# Mutating a minibinder against a fibrinogen C-terminal domain-containing protein

The starting design was a 63-residue minibinder with three helices and a long loop after the first. Its target was an arthropod fibrinogen C-terminal domain-containing protein, possibly a single domain of it.

Target: MEVIQRRRDFGEPRQNFTLSWDDYKKGFGDLEREFWFGNDFVHRMTSEEPYVLRVDLADFEGNRAYAQYSVFIVGSGEEGYPLKVEGYEGNGTDSLSAHSGSKFSTWDRDNDDAPECCPCAPAYGGGWWFYSCFESNLNGQFFPDPTENGYYQGIIWEHWKGDYSLASSEMKIRPKWFHSLMESGAFADAPADGDTATTTPWWVGLGISPVPDP

Starting binder: MSEKEMELFEEFMRLKREVLLKYPGDDPFYSGDEEKSRKSTTAKKIYELKKEFFKKVEKLKKQ

Co-folded model of the target and the binder:
Amino acid sequence: MEVIQRRRDFGEPRQNFTLSWDDYKKGFGDLEREFWFGNDFVHRMTSEEPYVLRVDLADFEGNRAYAQYSVFIVGSGEEGYPLKVEGYEGNGTDSLSAHSGSKFSTWDRDNDDAPECCPCAPAYGGGWWFYSCFESNLNGQFFPDPTENGYYQGIIWEHWKGDYSLASSEMKIRPKWFHSLMESGAFADAPADGDTATTTPWWVGLGISPVPDP
Amino acid sequence: MSEKEMELFEEFMRLKREVLLKYPGDDPFYSGDEEKSRKSTTAKKIYELKKEFFKKVEKLKKQ
Repeated sequence: MEVIQRRRDFGEPRQNFTLSWDDYKKGFGDLEREFWFGNDFVHRMTSEEPYVLRVDLADFEGNRAYAQYSVFIVGSGEEGYPLKVEGYEGNGTDSLSAHSGSKFSTWDRDNDDAPECCPCAPAYGGGWWFYSCFESNLNGQFFPDPTENGYYQGIIWEHWKGDYSLASSEMKIRPKWFHSLMESGAFADAPADGDTATTTPWWVGLGISPVPDP
Repeated sequence: MSEKEMELFEEFMRLKREVLLKYPGDDPFYSGDEEKSRKSTTAKKIYELKKEFFKKVEKLKKQ
């Protein structure tokens, strides 16, 4: 699997998620802490083959929820990185399917469905697939006290906790062929460990030559 | 993305596919437990590939 977004309390200094279109395009943050992978990379992954999305959520009281989507596609930057999600399953109550078909917006690029006077991204913070405005926003400001967030500010999953800023979120993707294979049980008894006798990963020490063509 | 960035990304994707094929049995997709995710052979190898990819991309930005 590939983690494309992480939010969690790692203490100060906190990663700023109220960033520009170009920042969300390229990705930002620290892979060991909070980050956004980058819309160009996510677009490339999800346009080359089918992907499944899983969202894992936690509150400050140790409760967890998840949402999973059997279809996850992010369109090109020229199209505004439109989101497509389908096939919800989970216990967090779906707060992303309503965003399907919406373009990505940041404070400096308004692609939402709200009136021009009232852009969603500056109002609620972060970059997200805002429509008018959202049922979820996982890229809002982090609030260590979830009830001191202000009106729908923070890390929000409406149909789980409402106006409550979550303690953590994680967006994870994997190829659908691999997801289907894992769910079929075809590798249920596959060894968890790799071969230790020849444990040098095959990519270490190889020239990365096969750009297969052009 | 620049042409060089694209080449780095495509190589990352190729290497990731090979990890998935070699170590399919312990992908931590359903685990919200980050400690278990970090202990997974599949997750560990993909994390190192991603780390190397971003190091190379960062190097391009400084040029």

All structures and binding effects described here were computed, not measured.

The binder's first and third helices lay against a hydrophobic patch formed by target Leu31, Phe37, Phe41 and Met45. Its loop set Phe29 against target strand residues including Val52, Arg54 and Lys172, while binder Lys16 and Lys50 formed salt bridges with target Glu2. This design was the first lead, and each step mutated the current lead.

## Step 1: R17Q/L20W/I46Y/F54Y

Binder Arg17 rested on target Trp177, Leu20 on Pro175 and Phe178, and Phe54 on Leu31, Phe37 and Phe41. Binder Ile46 grazed target Met1 and Glu2. In silico, these mutations lowered predicted affinity sharply. The variant could not be placed reliably, so contacts offered no explanation.

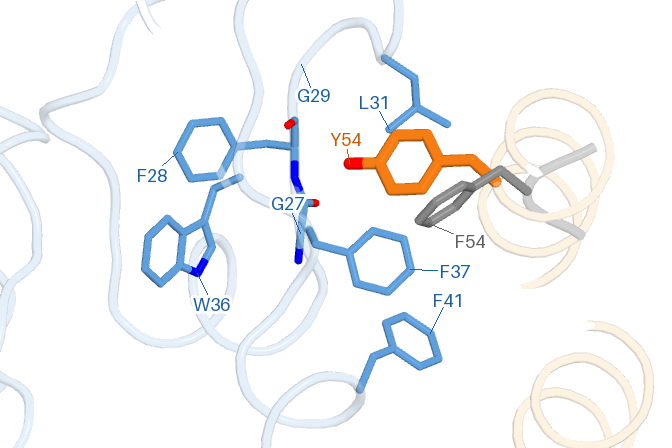
F54Y near target Leu31, Phe37 and Phe41, with the old side chain gray, the new one orange and target residues blue. The close-ups each come from a single predicted structure, whose polar contacts are dashed; the discussion ignores those that don't recur across predictions.

## Step 2: E11K

Binder Glu11, in the first helix, had no lasting target contact. After E11K, predicted affinity held about level, and the lead was unchanged. Lysine found no steady partner either, which probably explains why reversing the charge mattered little.

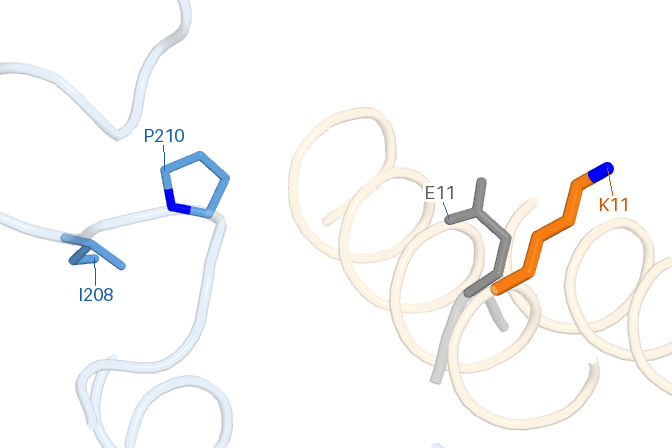
E11K with target Ile208 and Pro210.

## Step 3: M1L

The binder's N-terminal Met1 lay against target Asp40, Phe41 and Arg44. Introducing M1L was predicted to weaken binding. No dependable pose emerged, though branched leucine may fit here less well than flexible methionine.

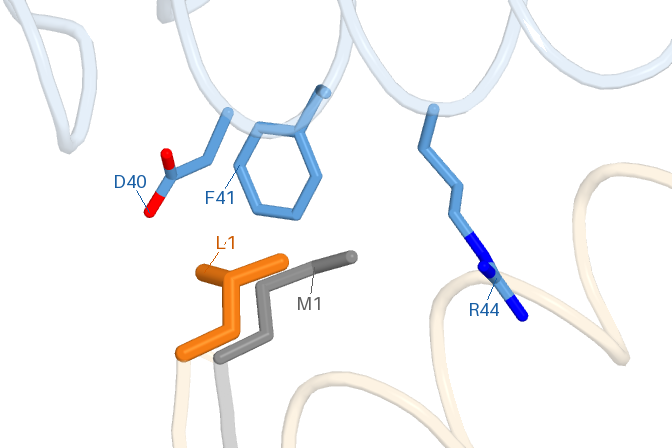
M1L with target Asp40, Phe41 and Arg44.

## Step 4: E5R/F12M/K50S/F54Y

Binder Glu5 had no steady partner, and Phe12 brushed target Glu2 and Phe37. Binder Lys50 paired with target Glu2 and, like Phe54, covered target Leu31 and Phe37. With these mutations, the binder was expected to bind less tightly. Its placement was uncertain. Serine cannot form lysine's salt bridge, but that was only one possible cause.

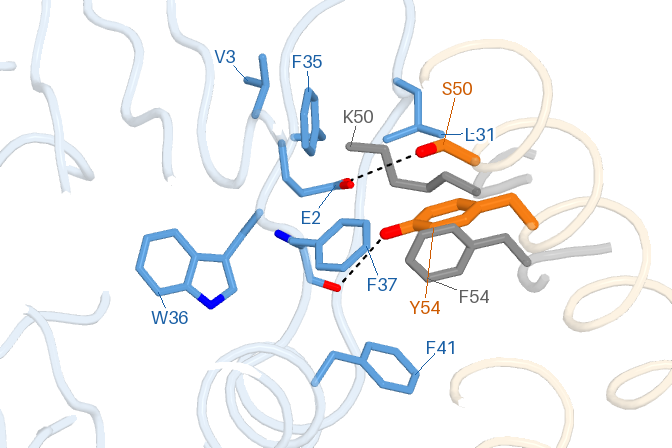
K50S and F54Y with target Glu2, Leu31, Phe37 and Phe41.

## Step 5: L20V/P24S/S37D/K45M

Binder Leu20 touched target Pro175 and Phe178, and Pro24 touched Phe178 and Phe187. Binder Ser37 skimmed target Met1, while Lys45 had no regular contact. This variant probably bound far less strongly, and it had no reliable pose. Valine and serine may have offered too little surface to the target's rings.

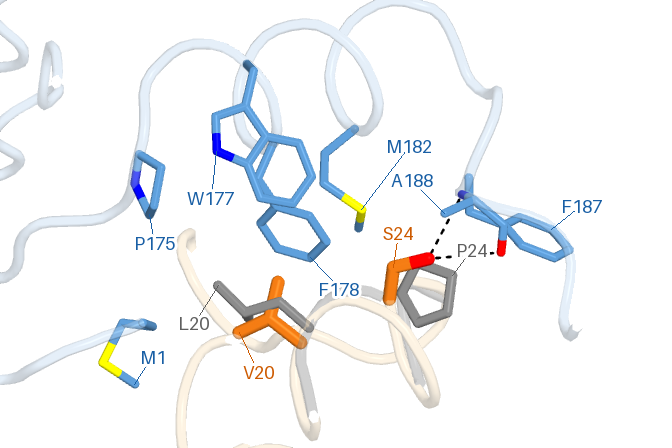
P24S and L20V with target Pro175, Phe178 and Phe187.

## Step 6: L21D/D26E/F53M/F54L

Binder Leu21 leaned on target Trp177, and Asp26 had no steady partner. Binder Phe53 and Phe54 shared target Phe41, with Phe54 also reaching Leu31 and Phe37. In silico, predicted affinity fell steeply. The pose was unresolved, although replacing a hydrophobic contact with charged aspartate was a plausible cost.

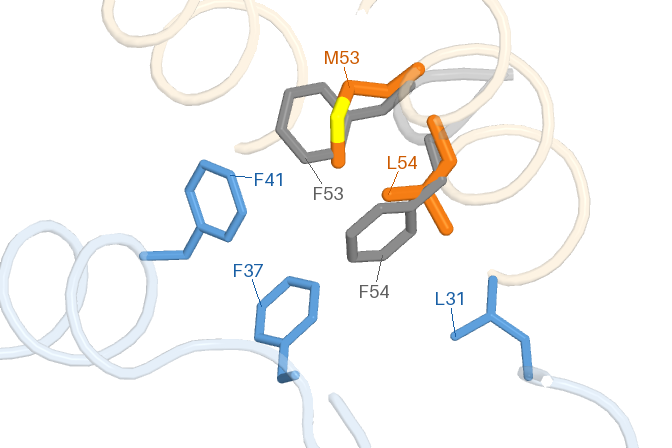
F54L and F53M, laid onto the earlier pose, with target Leu31, Phe37 and Phe41.

## Step 7: F29W

In the binder's loop, Phe29 nestled among target Met1, Val52, Arg54, Lys172, Ile173, Arg174 and His179. As a result of F29W, predicted affinity increased, and the variant became the current lead.

Tryptophan kept those neighbours, reached target Leu53, and added hydrogen bonds to Gln68 and, through the backbone, to Arg54. The larger indole, with its NH donor, probably suited this partly polar site. That apparently outweighed the hydrogen bonds lost from binder Tyr30 to target Arg174 and from binder Ser31 to target Lys172.

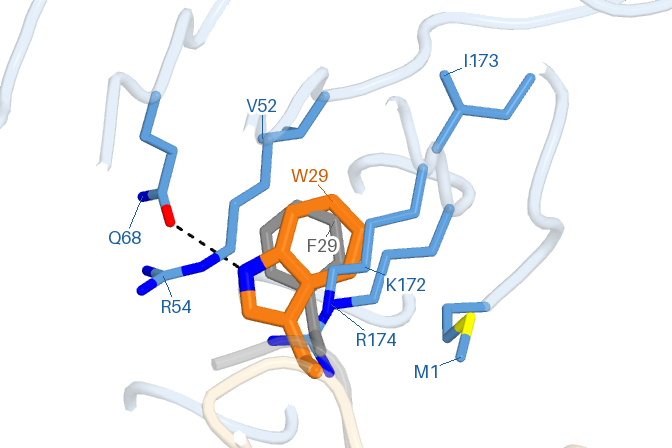
F29W with target Val52, Arg54, Gln68, Lys172 and Arg174.

## Step 8: L20Y/P28G/Y30D/A43S

Binder Leu20 still met target Pro175 and Phe178, Pro28 touched target Met1, and Tyr30 hydrogen-bonded to target Glu183. Binder Ala43 had no steady contact. Introducing these mutations was predicted to improve binding, and all were carried forward.

Binder Tyr20 spread across target Arg174, Pro175, Trp177 and Phe178, while Ser43 hydrogen-bonded to the target's Met1 backbone. Binder Gly28 and Asp30 made only glancing contacts. Broader ring packing and the new hydrogen bond may both have helped, but neither was tested alone.

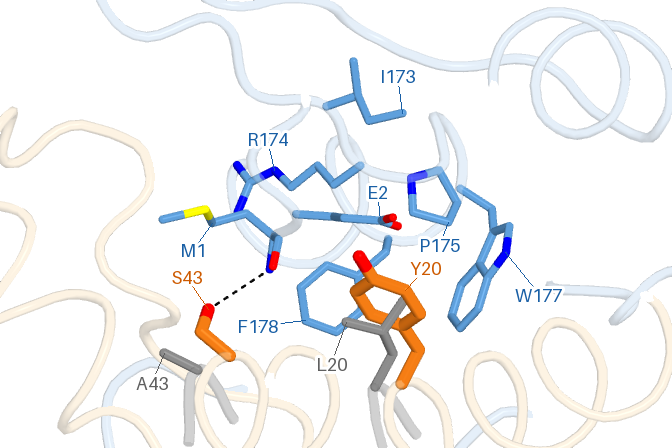
L20Y and A43S with target Met1, Arg174, Pro175, Trp177 and Phe178.

## Step 9: Y20V/L21M/P24Q/W29D

Binder Tyr20 and Trp29 held the sites just described. Binder Leu21 touched target Trp177, Trp203 and Pro210, and Pro24 touched Phe187 and Trp202. With these mutations, the binder was expected to bind much less tightly. No trustworthy pose remained, perhaps because two well-packed aromatic rings disappeared together.

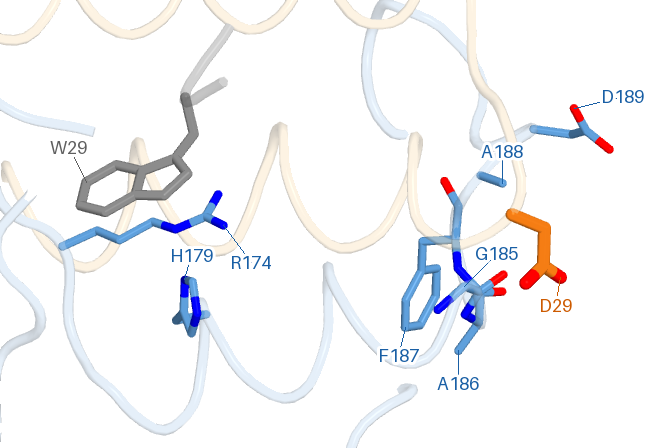
W29D, laid onto the earlier pose, with target Arg174, His179 and Phe187.

## Step 10: K16L/R17Y/Y20W/R38G

Binder Lys16 paired with target Glu2, Arg17 lay along target Pro210 to Pro212, and Tyr20 covered the Trp177 patch. Binder Arg38 hydrogen-bonded to the target's Leu31 backbone, near the like charge of Arg6. This variant probably bound far less strongly.

Binder Tyr17 gained hydrogen bonds to target Glu49 and Tyr51. However, binder Leu16 lost the salt bridge, Trp20 missed target Arg174, and Gly38 had no steady contact. Those losses may have outweighed the gains.

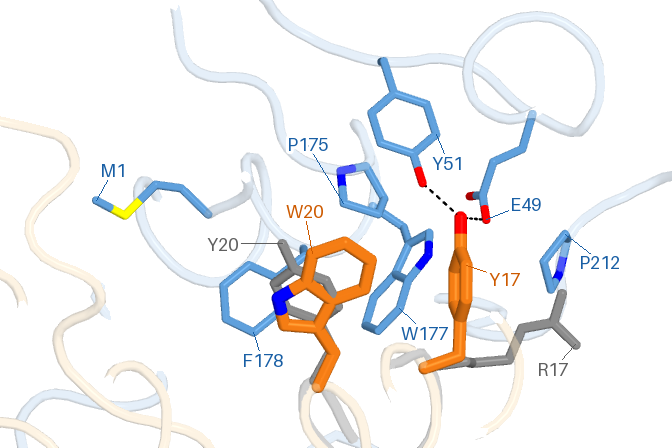
Y20W and R17Y with target Glu49, Tyr51, Pro175, Trp177 and Phe178.

## Step 11: F12L/K16R/S37I/R38W

Binder Phe12 grazed target Glu2 and Phe37, and Ser37 grazed target Met1. Binder Lys16 paired with target Glu2, while Arg38 bonded to the target's Leu31 backbone. In silico, these mutations lowered predicted affinity.

Binder Arg16 preserved the salt bridge and Ile37 settled against target Met1, but Leu12 and Trp38 found no steady partners. Packing against target Arg44 and Met45 also thinned elsewhere. These mixed changes did not identify a cause.

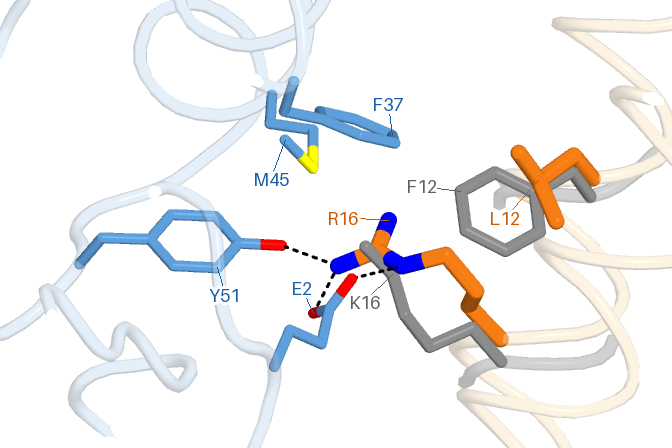
K16R and F12L with target Glu2, Phe37, Met45 and Tyr51.

## Step 12: R14H/S37K/K50R/K51P

Binder Arg14 had no lasting contact, Ser37 skimmed target Met1, and Lys51 brushed target Leu31 and Glu32. Binder Lys50 paired with target Glu2. As a result of these mutations, predicted affinity decreased greatly.

Binder His14 reached target Val211, and Lys37 paired with target Glu170 but sat near positively charged Lys172. Binder Arg50 lost the salt bridge. Proline, which lacks a backbone NH, may also have distorted the third helix.

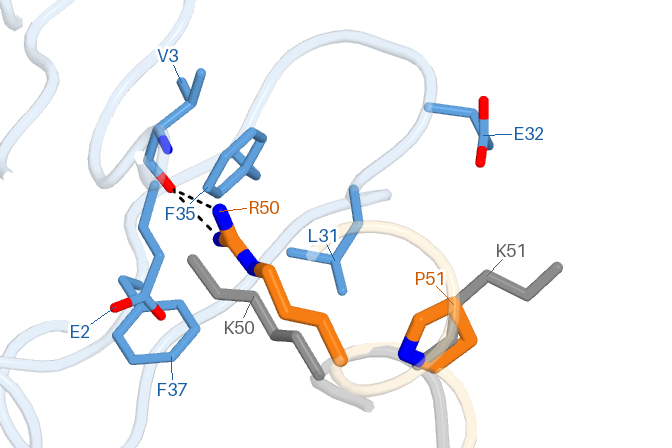
K50R and K51P with target Glu2, Leu31, Glu32 and Phe37.

## Step 13: W29Y

Binder Trp29 lay among the target's strands, hydrogen-bonded to Gln68. Introducing W29Y was predicted to weaken binding severely, and the variant had no reliable pose. Phenylalanine had occupied this site earlier, so ring size alone seemed an incomplete explanation. Tyrosine's hydroxyl may have fitted poorly, or the altered loop may have come to depend on tryptophan.

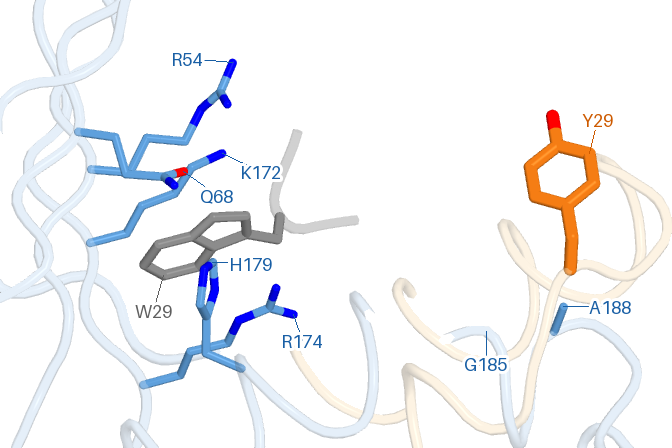
W29Y, laid onto the earlier pose, with target Arg54, Gln68, Lys172 and Arg174.

## Step 14: R38L/T42I/E52I/F54E

Binder Arg38 sat near target Arg6, Thr42 grazed target Phe178, and Glu52 had no steady partner. Binder Phe54 covered target Leu31, Phe37 and Phe41. With these mutations, the binder was expected to bind more tightly, and the variant became the current lead.

The pose shifted. Binder Leu38 lay against target Arg6, Phe10 and Glu32, and Ile42 met target Met1, while Ile52 stayed free. Binder Glu54 largely left the hydrophobic patch, but Phe12 now reached target Phe41 and Met45. Replacing charge repulsion with packing at binder position 38 may have helped, though no mutation was isolated.

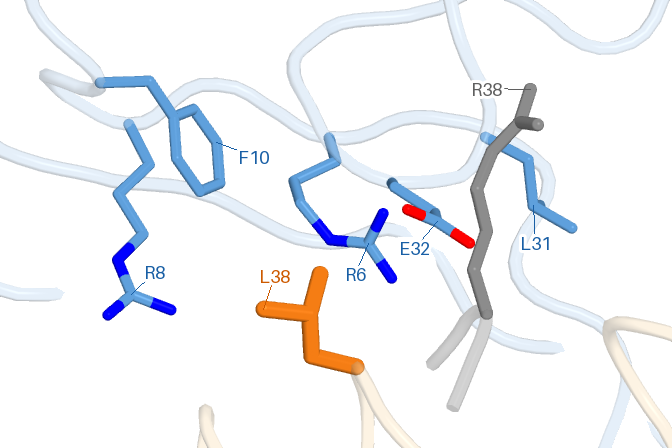
R38L, with the old binder laid onto the new pose, near target Arg6, Phe10 and Glu32.

## Step 15: K16Y/Y23K/E34P/S43Q

Binder Lys16 now paired with target Glu49, and Glu34 with target Arg8 and Arg64. Binder Ser43 hydrogen-bonded to the target's Met1 and Val3 backbone, while Tyr23 brushed target Asp193 and Asp195. This variant probably bound far less strongly. It could not be placed with confidence, possibly because of lost salt bridges or proline in the second helix.

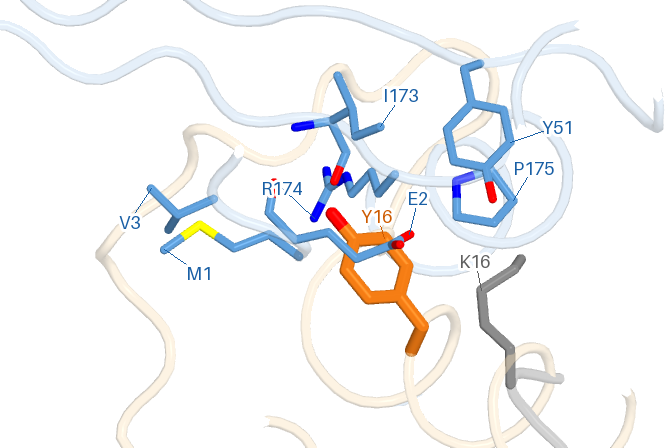
K16Y, laid onto the earlier pose, with target Glu2, Tyr51 and Pro175.

## Step 16: W29S/K44M/I46N/E54M

Binder Trp29 occupied its strand site, Lys44 touched target Leu31, and Ile46 touched target Glu2. Binder Glu54 skimmed target Lys26 and Phe41. In silico, predicted affinity dropped sharply, and no dependable pose emerged. Losing the indole was a likely contributor, given step 13.

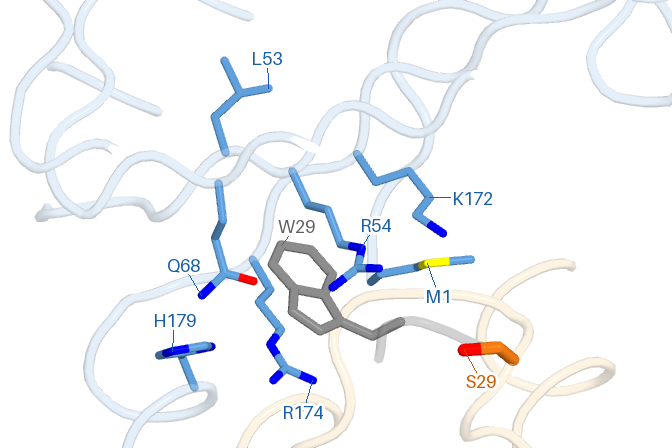
W29S, laid onto the earlier pose, with target Leu53, Arg54, Gln68 and Lys172.

## The final design

The best design came from step 14 and carried L20Y/P28G/F29W/Y30D/R38L/T42I/A43S/E52I/F54E. It was predicted to bind far better than the start, with a confidently modelled interface.

Final binder: MSEKEMELFEEFMRLKREVYLKYPGDDGWDSGDEEKSLKSTISKKIYELKKIFEKKVEKLKKQ

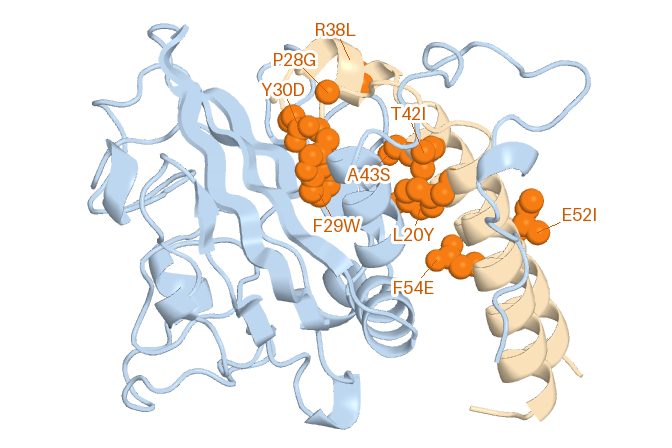
The final complex, with the target pale blue, the binder pale orange and side chains that differ from the start as orange spheres.

## What this target wants

The predictions most clearly favored tryptophan at binder position 29, packed among target Val52, Arg54 and Lys172 and hydrogen-bonded to Gln68. With evidence mostly from combined mutations, they also favored binder Tyr20, Leu21 and Pro24 against the target's aromatic surface around Trp177 and Phe178. Binder Phe9, Phe12 and Phe53 covered target Phe41, and Leu38 supplied an uncharged side chain beside target Arg6.

Around this packing, the favored design placed positive Lys16 by target Glu49, negative Glu5 by target Arg44, and negative Glu34 by target Arg8 and Arg64. Small, polar Ser43 bonded to the target's N-terminal backbone.

The predictions argued against tyrosine at binder position 29 and leucine at position 1. More tentatively, they disfavored small side chains at positions 20 and 29, removing the charge of Lys16, and putting proline into the helices.